Client: The target is an isochorismatase-like domain-containing protein: MYRSGDTTGLALVVIDMINTYDHEDAELLVPSARRIVPVVADLIGRARAAETPVIYANDNFGAWRSHHGELVDAALATRHADLVEPIRPDEDSLFVVKARHSVFYETPLTYLLWHLGVGHVVLSGQVTEQCILYSALDAHIRHLEVTVPRDAVASIHPQLGSAALEMMERNMGARIVTAEEIDLTGP

My starting design is a 93-residue minibinder: GDTVYEMWQAFDSEEAQEDMLEEFRRVLEEEGYDGVTVEIVDDDMPDSYKLLVVIDLSEDSDVDLSEVVRLLINAVAERGLNPNNYFSKHRRR

A model of the two together, with the target as the first chain:
């Protein structure tokens, strides 16, 4: 769906940060995730203060019959709960469950953004060279403005993460900045 | 204020929307939940077919959120539809 110039809103999209970190590549991801959690938590807090929508978009990790509260509980019950607690959804958090790399693939995210009047997404979370990259492409195809805070995205493979950020900027028109450079206030 | 869980379940057709409205209401009635409502979302977005489920989580409610959400997601999946095609929000007024 396409929207012309009446979509001035911004939303913060927190991707795949509700995580148990017990997957095959988790040991490679954890150091990067640990670095970004405080930055993502700050973005969430600033968005909340500005009444800017915060949307959690999270893989269900094969648990097709789970609601988001169960995903949160599972992540908080693991040895990496310290990576989840600072960024856990609050009562006003919007939650989208996905089962593929892109947050747009077979989810109602496009409708939700329309419902919220959003034409600009800030993509944060993980994994830079996977879900972040693929979601930036899908957002670009849908004519959404995309900003990616390079200090609030986590990579499994740092060189691939750096390449993905370059691809998002050069090929998808994404604005690559630091989280501090992002203005989370409304239009 | 009231504490609720809101779930917007989306479908790709009016037929699916209407069928699932009836099915959601049927399964909720069979289980005896009286703190759950299901309504059609009427908006002007083209090709958009949604149900809004509102689940009362106030302290006097005996509704188990996990059981209700699982019941509804299972109903969607049993019809061969995408059970993840929803978004949700806890809300307090």
């Amino acid at each position: 769906m396409y929207r012309s110039g009446d979509t001035t809103g911004l939303a913060l999209v927190v991707i795949d940060m509700i995580n148990t970190y017990d997957h095959e590549d988790a040991e490679l991801l954890v150091p990067s995730a640990r670095r970004i959690v405080p930055v993502v938590a700050d973005l969430i807090g600033r968005a909340r203060a500005a009444e800017t929508p915060v949307i959690y978009a999270n893989d269900n990790f094969g648990a097709w019959r789970s609601h988001h509260g169960e995903l949160v509980d599972a992540a908080l019950a693991t040895r990496h709960a310290d990576l989840v607690e600072p960024i856990r959804p609050d009562e006003d958090s919007l939650f989208v469950v996905k089962a593929r790399h892109s947050v747009f693939y077979e989810t109602p995210l496009t409708y939700l953004l329309w419902h919220l009047g959003v034409g600009h997404v800030v993509l944060s979370g993980q994994v830079t060279e996977q879900c972040i990259l693929y979601s930036a492409l899908d957002a670009h195809i849908r004519h959404l403005e995309v900003t990616v805070p390079r200090d609030a995205v986590a990579s499994i493979h740092p060189q691939l993460g750096s390449a993905a950020l370059e691809m998002m900027e050069r090929n998808m028109g994404a604005r690559i900045v630091t989280a501090e450079e992002i203005d989370l206030t409304g239009p | 204020g009231d504490t609720v869980y809101e779930m917007w379940q989306a479908f790709d057709s009016e037929e699916a929307q209407e069928d699932m409205l009836e099915e959601f209401r049927r399964v909720l009635e069979e289980e005896g939940y009286d703190g759950v409502t299901v309504e059609i979302v009427d908006d002007d977005m083209p090709d958009s077919y949604k149900l809004l489920v509102v689940i009362d989580l106030s302290e006097d409610s005996d509704v188990d959120l996990s059981e209700v959400v699982r019941l509804l997601i299972n109903a969607v999946a049993e019809r061969g539809l995408n059970p993840n095609n929803y978004f949700s929000k806890h809300r307090r007024r």

How does it sit?

Consultant: Its fourth strand pairs with the target backbone at F95 and E91, while binder F87 nestles among target L94, P108, Y111 and L112. Its second helix lies against target R65, H67 and E70, and a loop covers target Y111 and W114. All structures and binding effects here come from computed models, not measurements.

Client: The first trial changes the binder's H to R at position 90 and R to H at position 92.

Consultant: H90 touches target E91 and pairs with its backbone, while R92 forms a salt bridge to it. Together the mutations are predicted to weaken binding. No reliable pose emerges, so losing the bridge is only a possible cause.

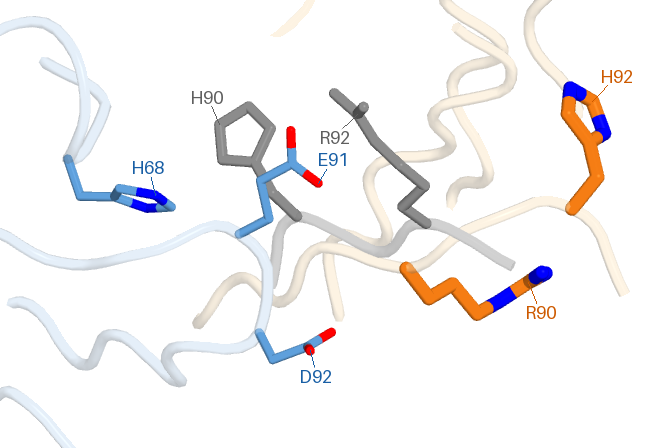
H to R at position 90 and R to H at position 92, overlaid on the earlier pose, with old side chains gray, new ones orange, and target H68, E91 and D92 blue. Here and below, any dashes link polar atoms that lie close in one sampled model; a bond that most other predictions lack is treated as absent in the text.

Client: What about H to F at position 90 alone?

Consultant: Replacing that histidine beside target E91 brings a large predicted gain, and this becomes the incumbent. F90 rests against target H68 as well as E91, and binder Y5 and F87 add contacts. A larger, nonpolar ring probably covers this patch better.

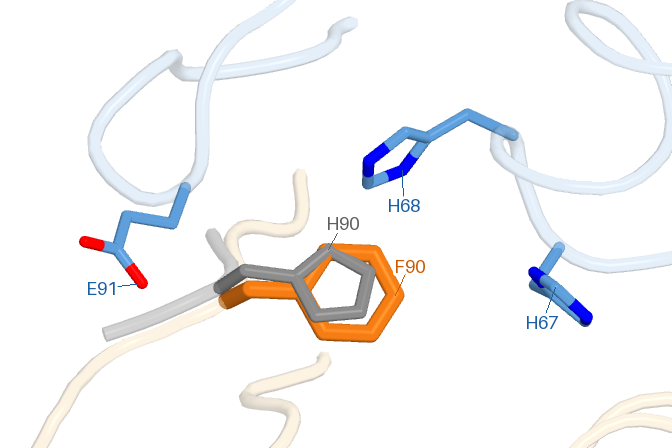
H to F at position 90, with target H67, H68 and E91.

Client: And D to Y at position 43 with N to Y at position 85?

Consultant: D43 hydrogen-bonds to target Y111 and touches W114; N85 only grazes target E106, T107 and P108. Predicted affinity decreases sharply, with no dependable pose. A lost hydrogen bond or crowding by either ring could be responsible.

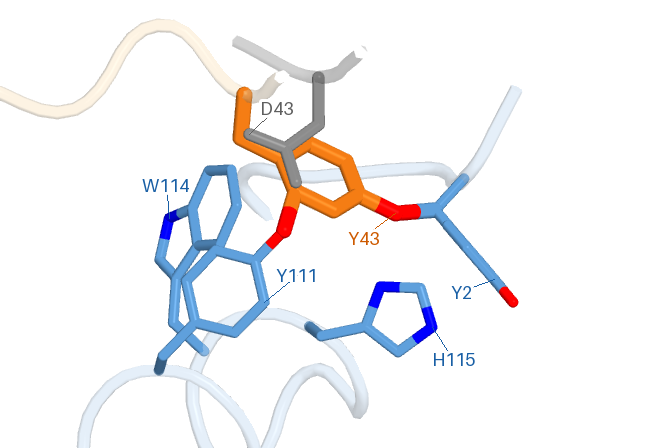
D to Y at position 43, with target Y2, Y111, W114 and H115.

Client: How does N to F at position 85 fare by itself?

Consultant: Here only the asparagine skimming target E106 to P108 changes. The predicted loss is large, again without a trustworthy pose. Both aromatic replacements accompany steep losses, suggesting little room for a ring.

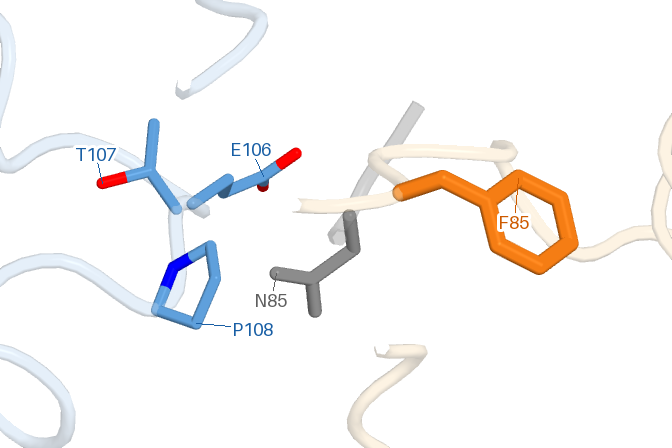
N to F at position 85, overlaid on the earlier pose, with target E106, T107 and P108.

Client: What about N to D at position 74?

Consultant: N74, on the second helix, hydrogen-bonds to target R65. The mutation is predicted to strengthen binding and is kept. D74 makes a salt bridge with that arginine, likely benefiting from opposite charge at almost unchanged size. Binder A77 and N84 also gain contacts with target W64.

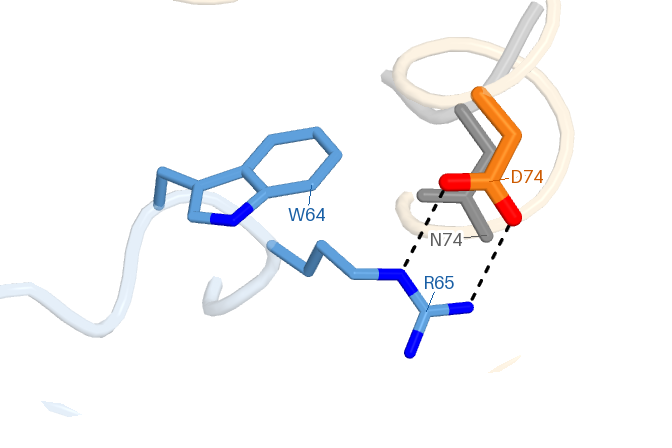
N to D at position 74, with target W64 and R65.

Client: Next come N to L at position 84 and K to R at position 89.

Consultant: N84 hydrogen-bonds to target N60 and the W64 backbone, and touches W64 and V97; K89 leans on target L94. Predicted affinity is about the same, so the incumbent stays. L84 retains only packing against target W64, while R89 adds target D92. The lost hydrogen bonds may matter little, or be offset.

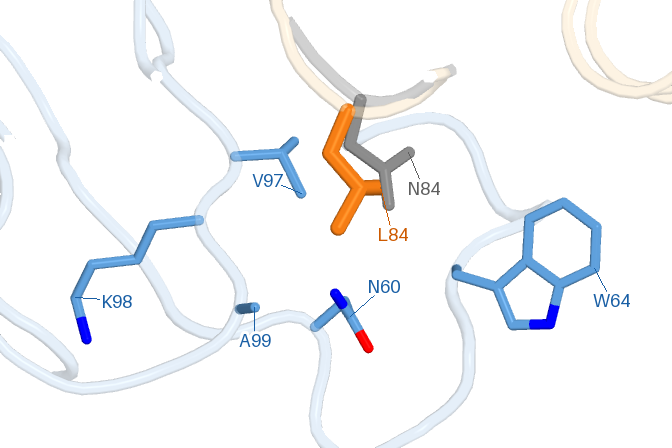
N to L at position 84, with target N60, W64, V97, K98 and A99.

Client: And I to N at position 73?

Consultant: This helix isoleucine lies against target W64 and R65. The mutation is expected to reduce affinity. N73 still touches target R65 and bonds to the W64 backbone, but binder N82, N84 and F90 each lose a hydrogen bond. Nonpolar bulk seems to seat the helix better than a polar amide.

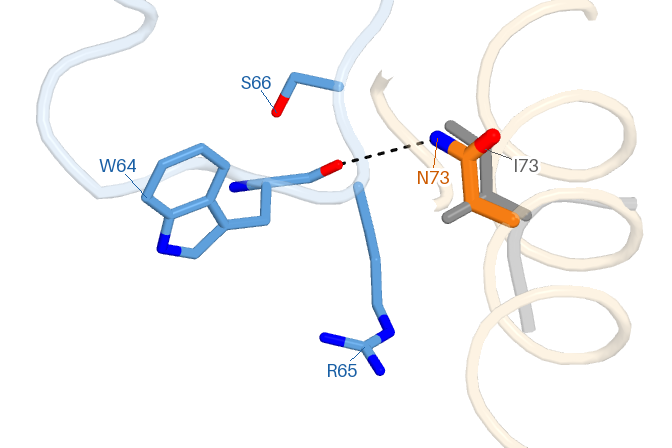
I to N at position 73, with target W64, R65 and S66.

Client: What does K to R at position 89 do alone?

Consultant: The lysine contacts target L94, and replacing it leaves predicted binding essentially unchanged. R89 also reaches target D92, while binder N84 loses its bond to the target W64 backbone, perhaps an even trade. The incumbent stands.

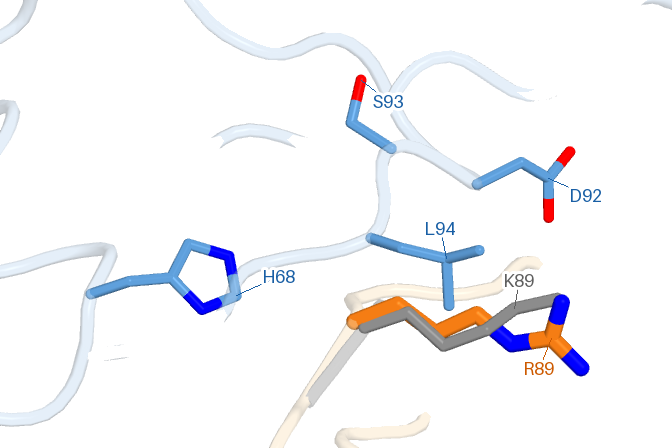
K to R at position 89, with target H68, D92, S93 and L94.

Client: How about K to V at position 50?

Consultant: K50, on the third strand, touches target Y111. There is no clear predicted change, so the mutation is set aside. Valine keeps that contact, suggesting the charge is dispensable. Binder W8 reaches target H115, but binder N84 loses both hydrogen bonds.

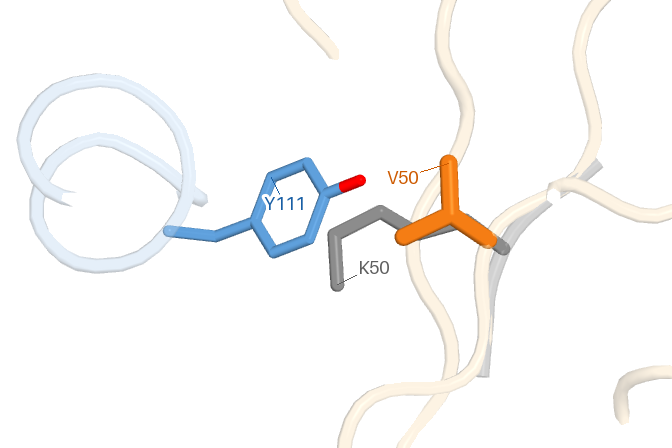
K to V at position 50, with target Y111.

Client: And K to F at position 50 with S to F at position 88?

Consultant: K50 meets target Y111, while S88 hydrogen-bonds to target H68 and pairs with the F95 backbone. This trial is predicted to weaken binding greatly and yields no convincing pose. A ring replacing the small serine might disrupt strand pairing, though either mutation could be to blame.

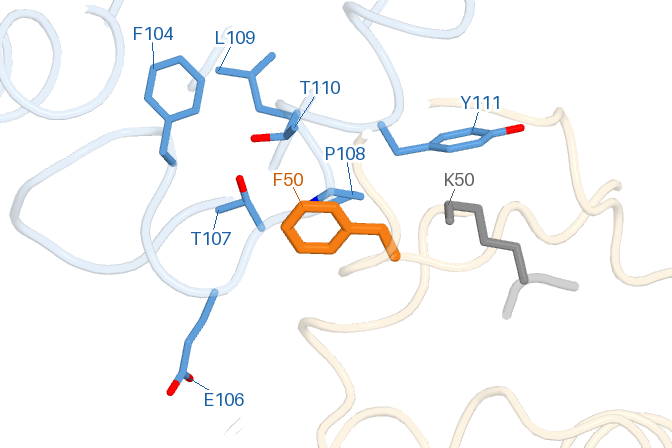
K to F at position 50, overlaid on the earlier pose, with target F104 and E106 through Y111.

Client: What about D to W at position 44?

Consultant: D44 sits in a loop, just brushing target W114. A large predicted loss follows. W44 contacts target R3, while binder I73 and A77 lose their packing against target W64. Accommodating tryptophan may shift the binder and loosen its helix.

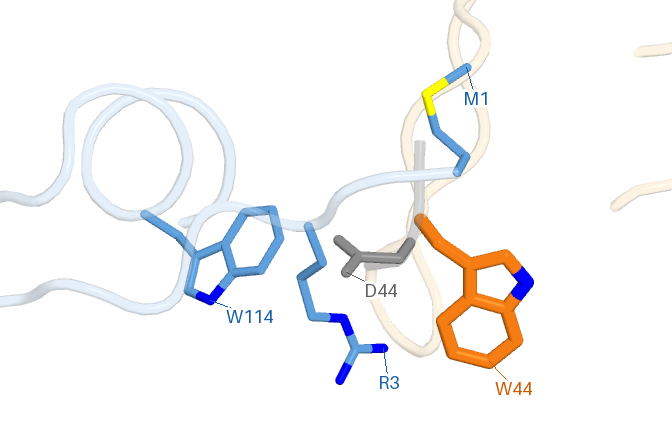
D to W at position 44, with target M1, R3 and W114.

Client: Then L to P at position 65 with D to N at position 74?

Consultant: L65 rests on target H67, and D74 bridges to target R65. Predicted affinity decreases steeply. P65 has no stable contact, N74 offers only a hydrogen bond, and binder S66 loses its bonds to target H67 and E70. Undoing the earlier charge pairing probably contributes, and proline may distort the helix.

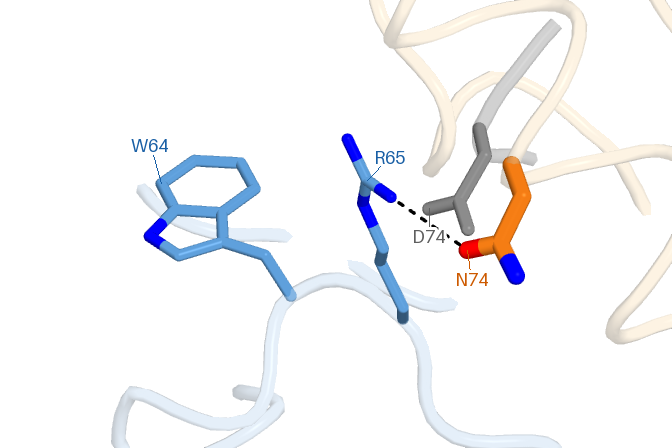
D to N at position 74, with target W64 and R65.

Client: What if K to V at position 50 and K to R at position 89 come together?

Consultant: The lysines touch target Y111 and L94, respectively. The pair is expected to enhance affinity and joins the incumbent. Both contacts persist, R89 adds target D92, and binder W8 meets target H115. Each mutation was neutral alone, but together they leave binder N84's hydrogen bonds intact. Small benefits may add up, though the contacts do not settle why.

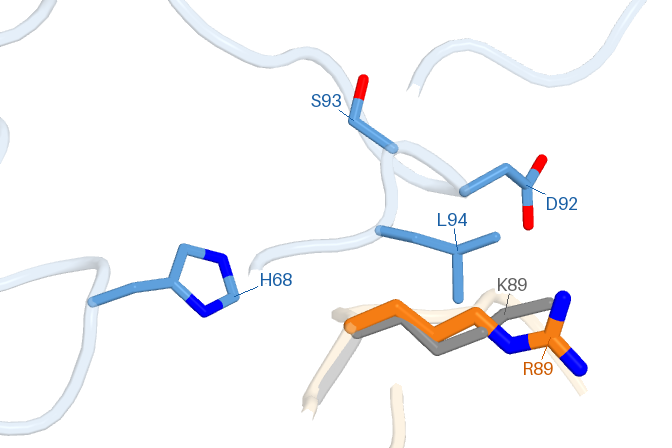
K to R at position 89, with target H68, D92, S93 and L94.

Client: How about M to Y at position 45 with N to L at position 84?

Consultant: M45 covers target Y111 and W114; N84 bonds to target N60 and W64. Predicted affinity holds roughly level, and neither mutation is kept. Y45 covers the same rings, while L84 only packs against target W64. Again, the hydrogen bonds at position 84 appear nonessential.

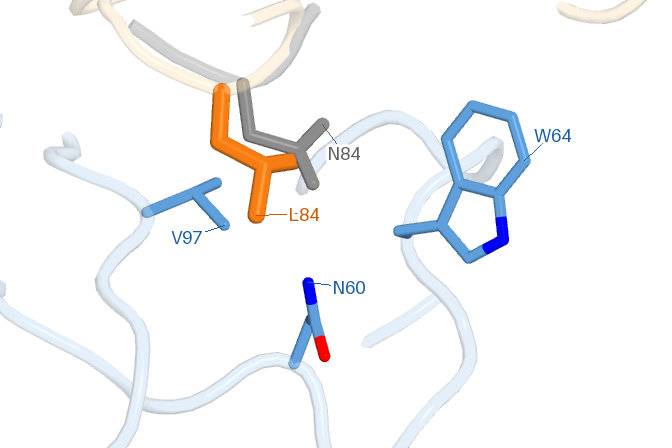
N to L at position 84, with target N60, W64 and V97.

Client: And L to S at position 65 with Y to H at position 86?

Consultant: L65 contacts target H67, while Y86 lightly skirts a patch including target S66, V97 and P108. The result is a predicted loss. S65 hydrogen-bonds to target H67 as binder S66 loses that bond, and H86 remains peripheral. Reduced nonpolar packing is a plausible cause, but neither mutation is isolated.

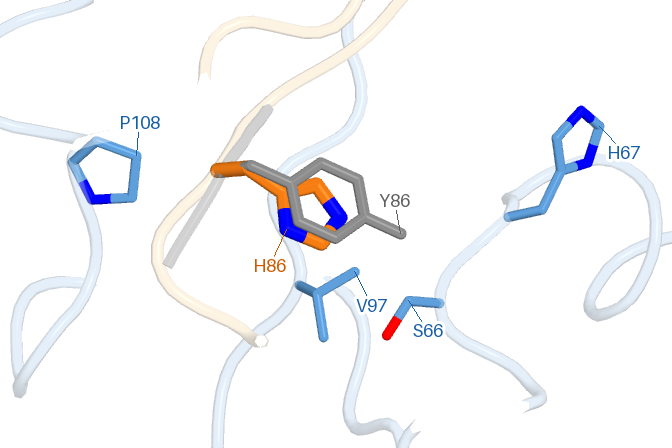
Y to H at position 86, with target S66, H67, V97 and P108.

Client: Which design ranks best overall?

Consultant: The incumbent carrying V50, D74, R89 and F90, a large predicted gain over the start with a confidently modelled interface: GDTVYEMWQAFDSEEAQEDMLEEFRRVLEEEGYDGVTVEIVDDDMPDSYVLLVVIDLSEDSDVDLSEVVRLLIDAVAERGLNPNNYFSRFRRR

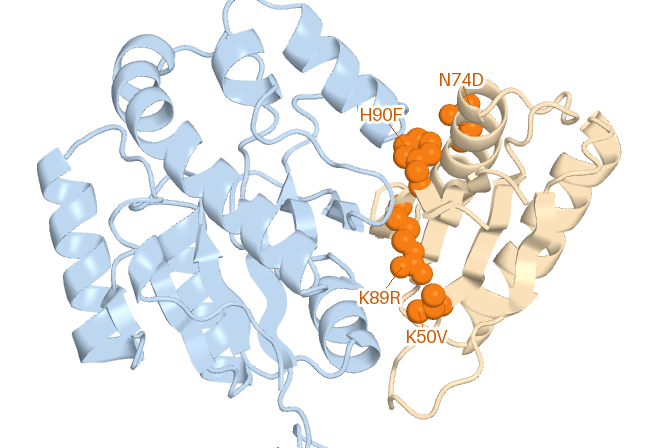
The final complex, with the target pale blue, the binder pale orange, and side chains differing from the start as orange spheres.

Client: So what does this target want from a binder?

Consultant: The predictions favor a paired strand with phenylalanine at 90 against target H68, and a helix offering nonpolar bulk at 73 and a negative charge at 74 to target W64 and R65. Valine at 50 and arginine at 89 help together. Binder F87 fills a hydrophobic patch but is never varied. Keeping binder D43, L65, S88 and R92 looks prudent, although that evidence comes from paired mutations. Positions 45 and 84 seem more tolerant. The predictions argue against aromatic rings at 44 or 85, a polar amide at 73 and, less certainly, proline at 65.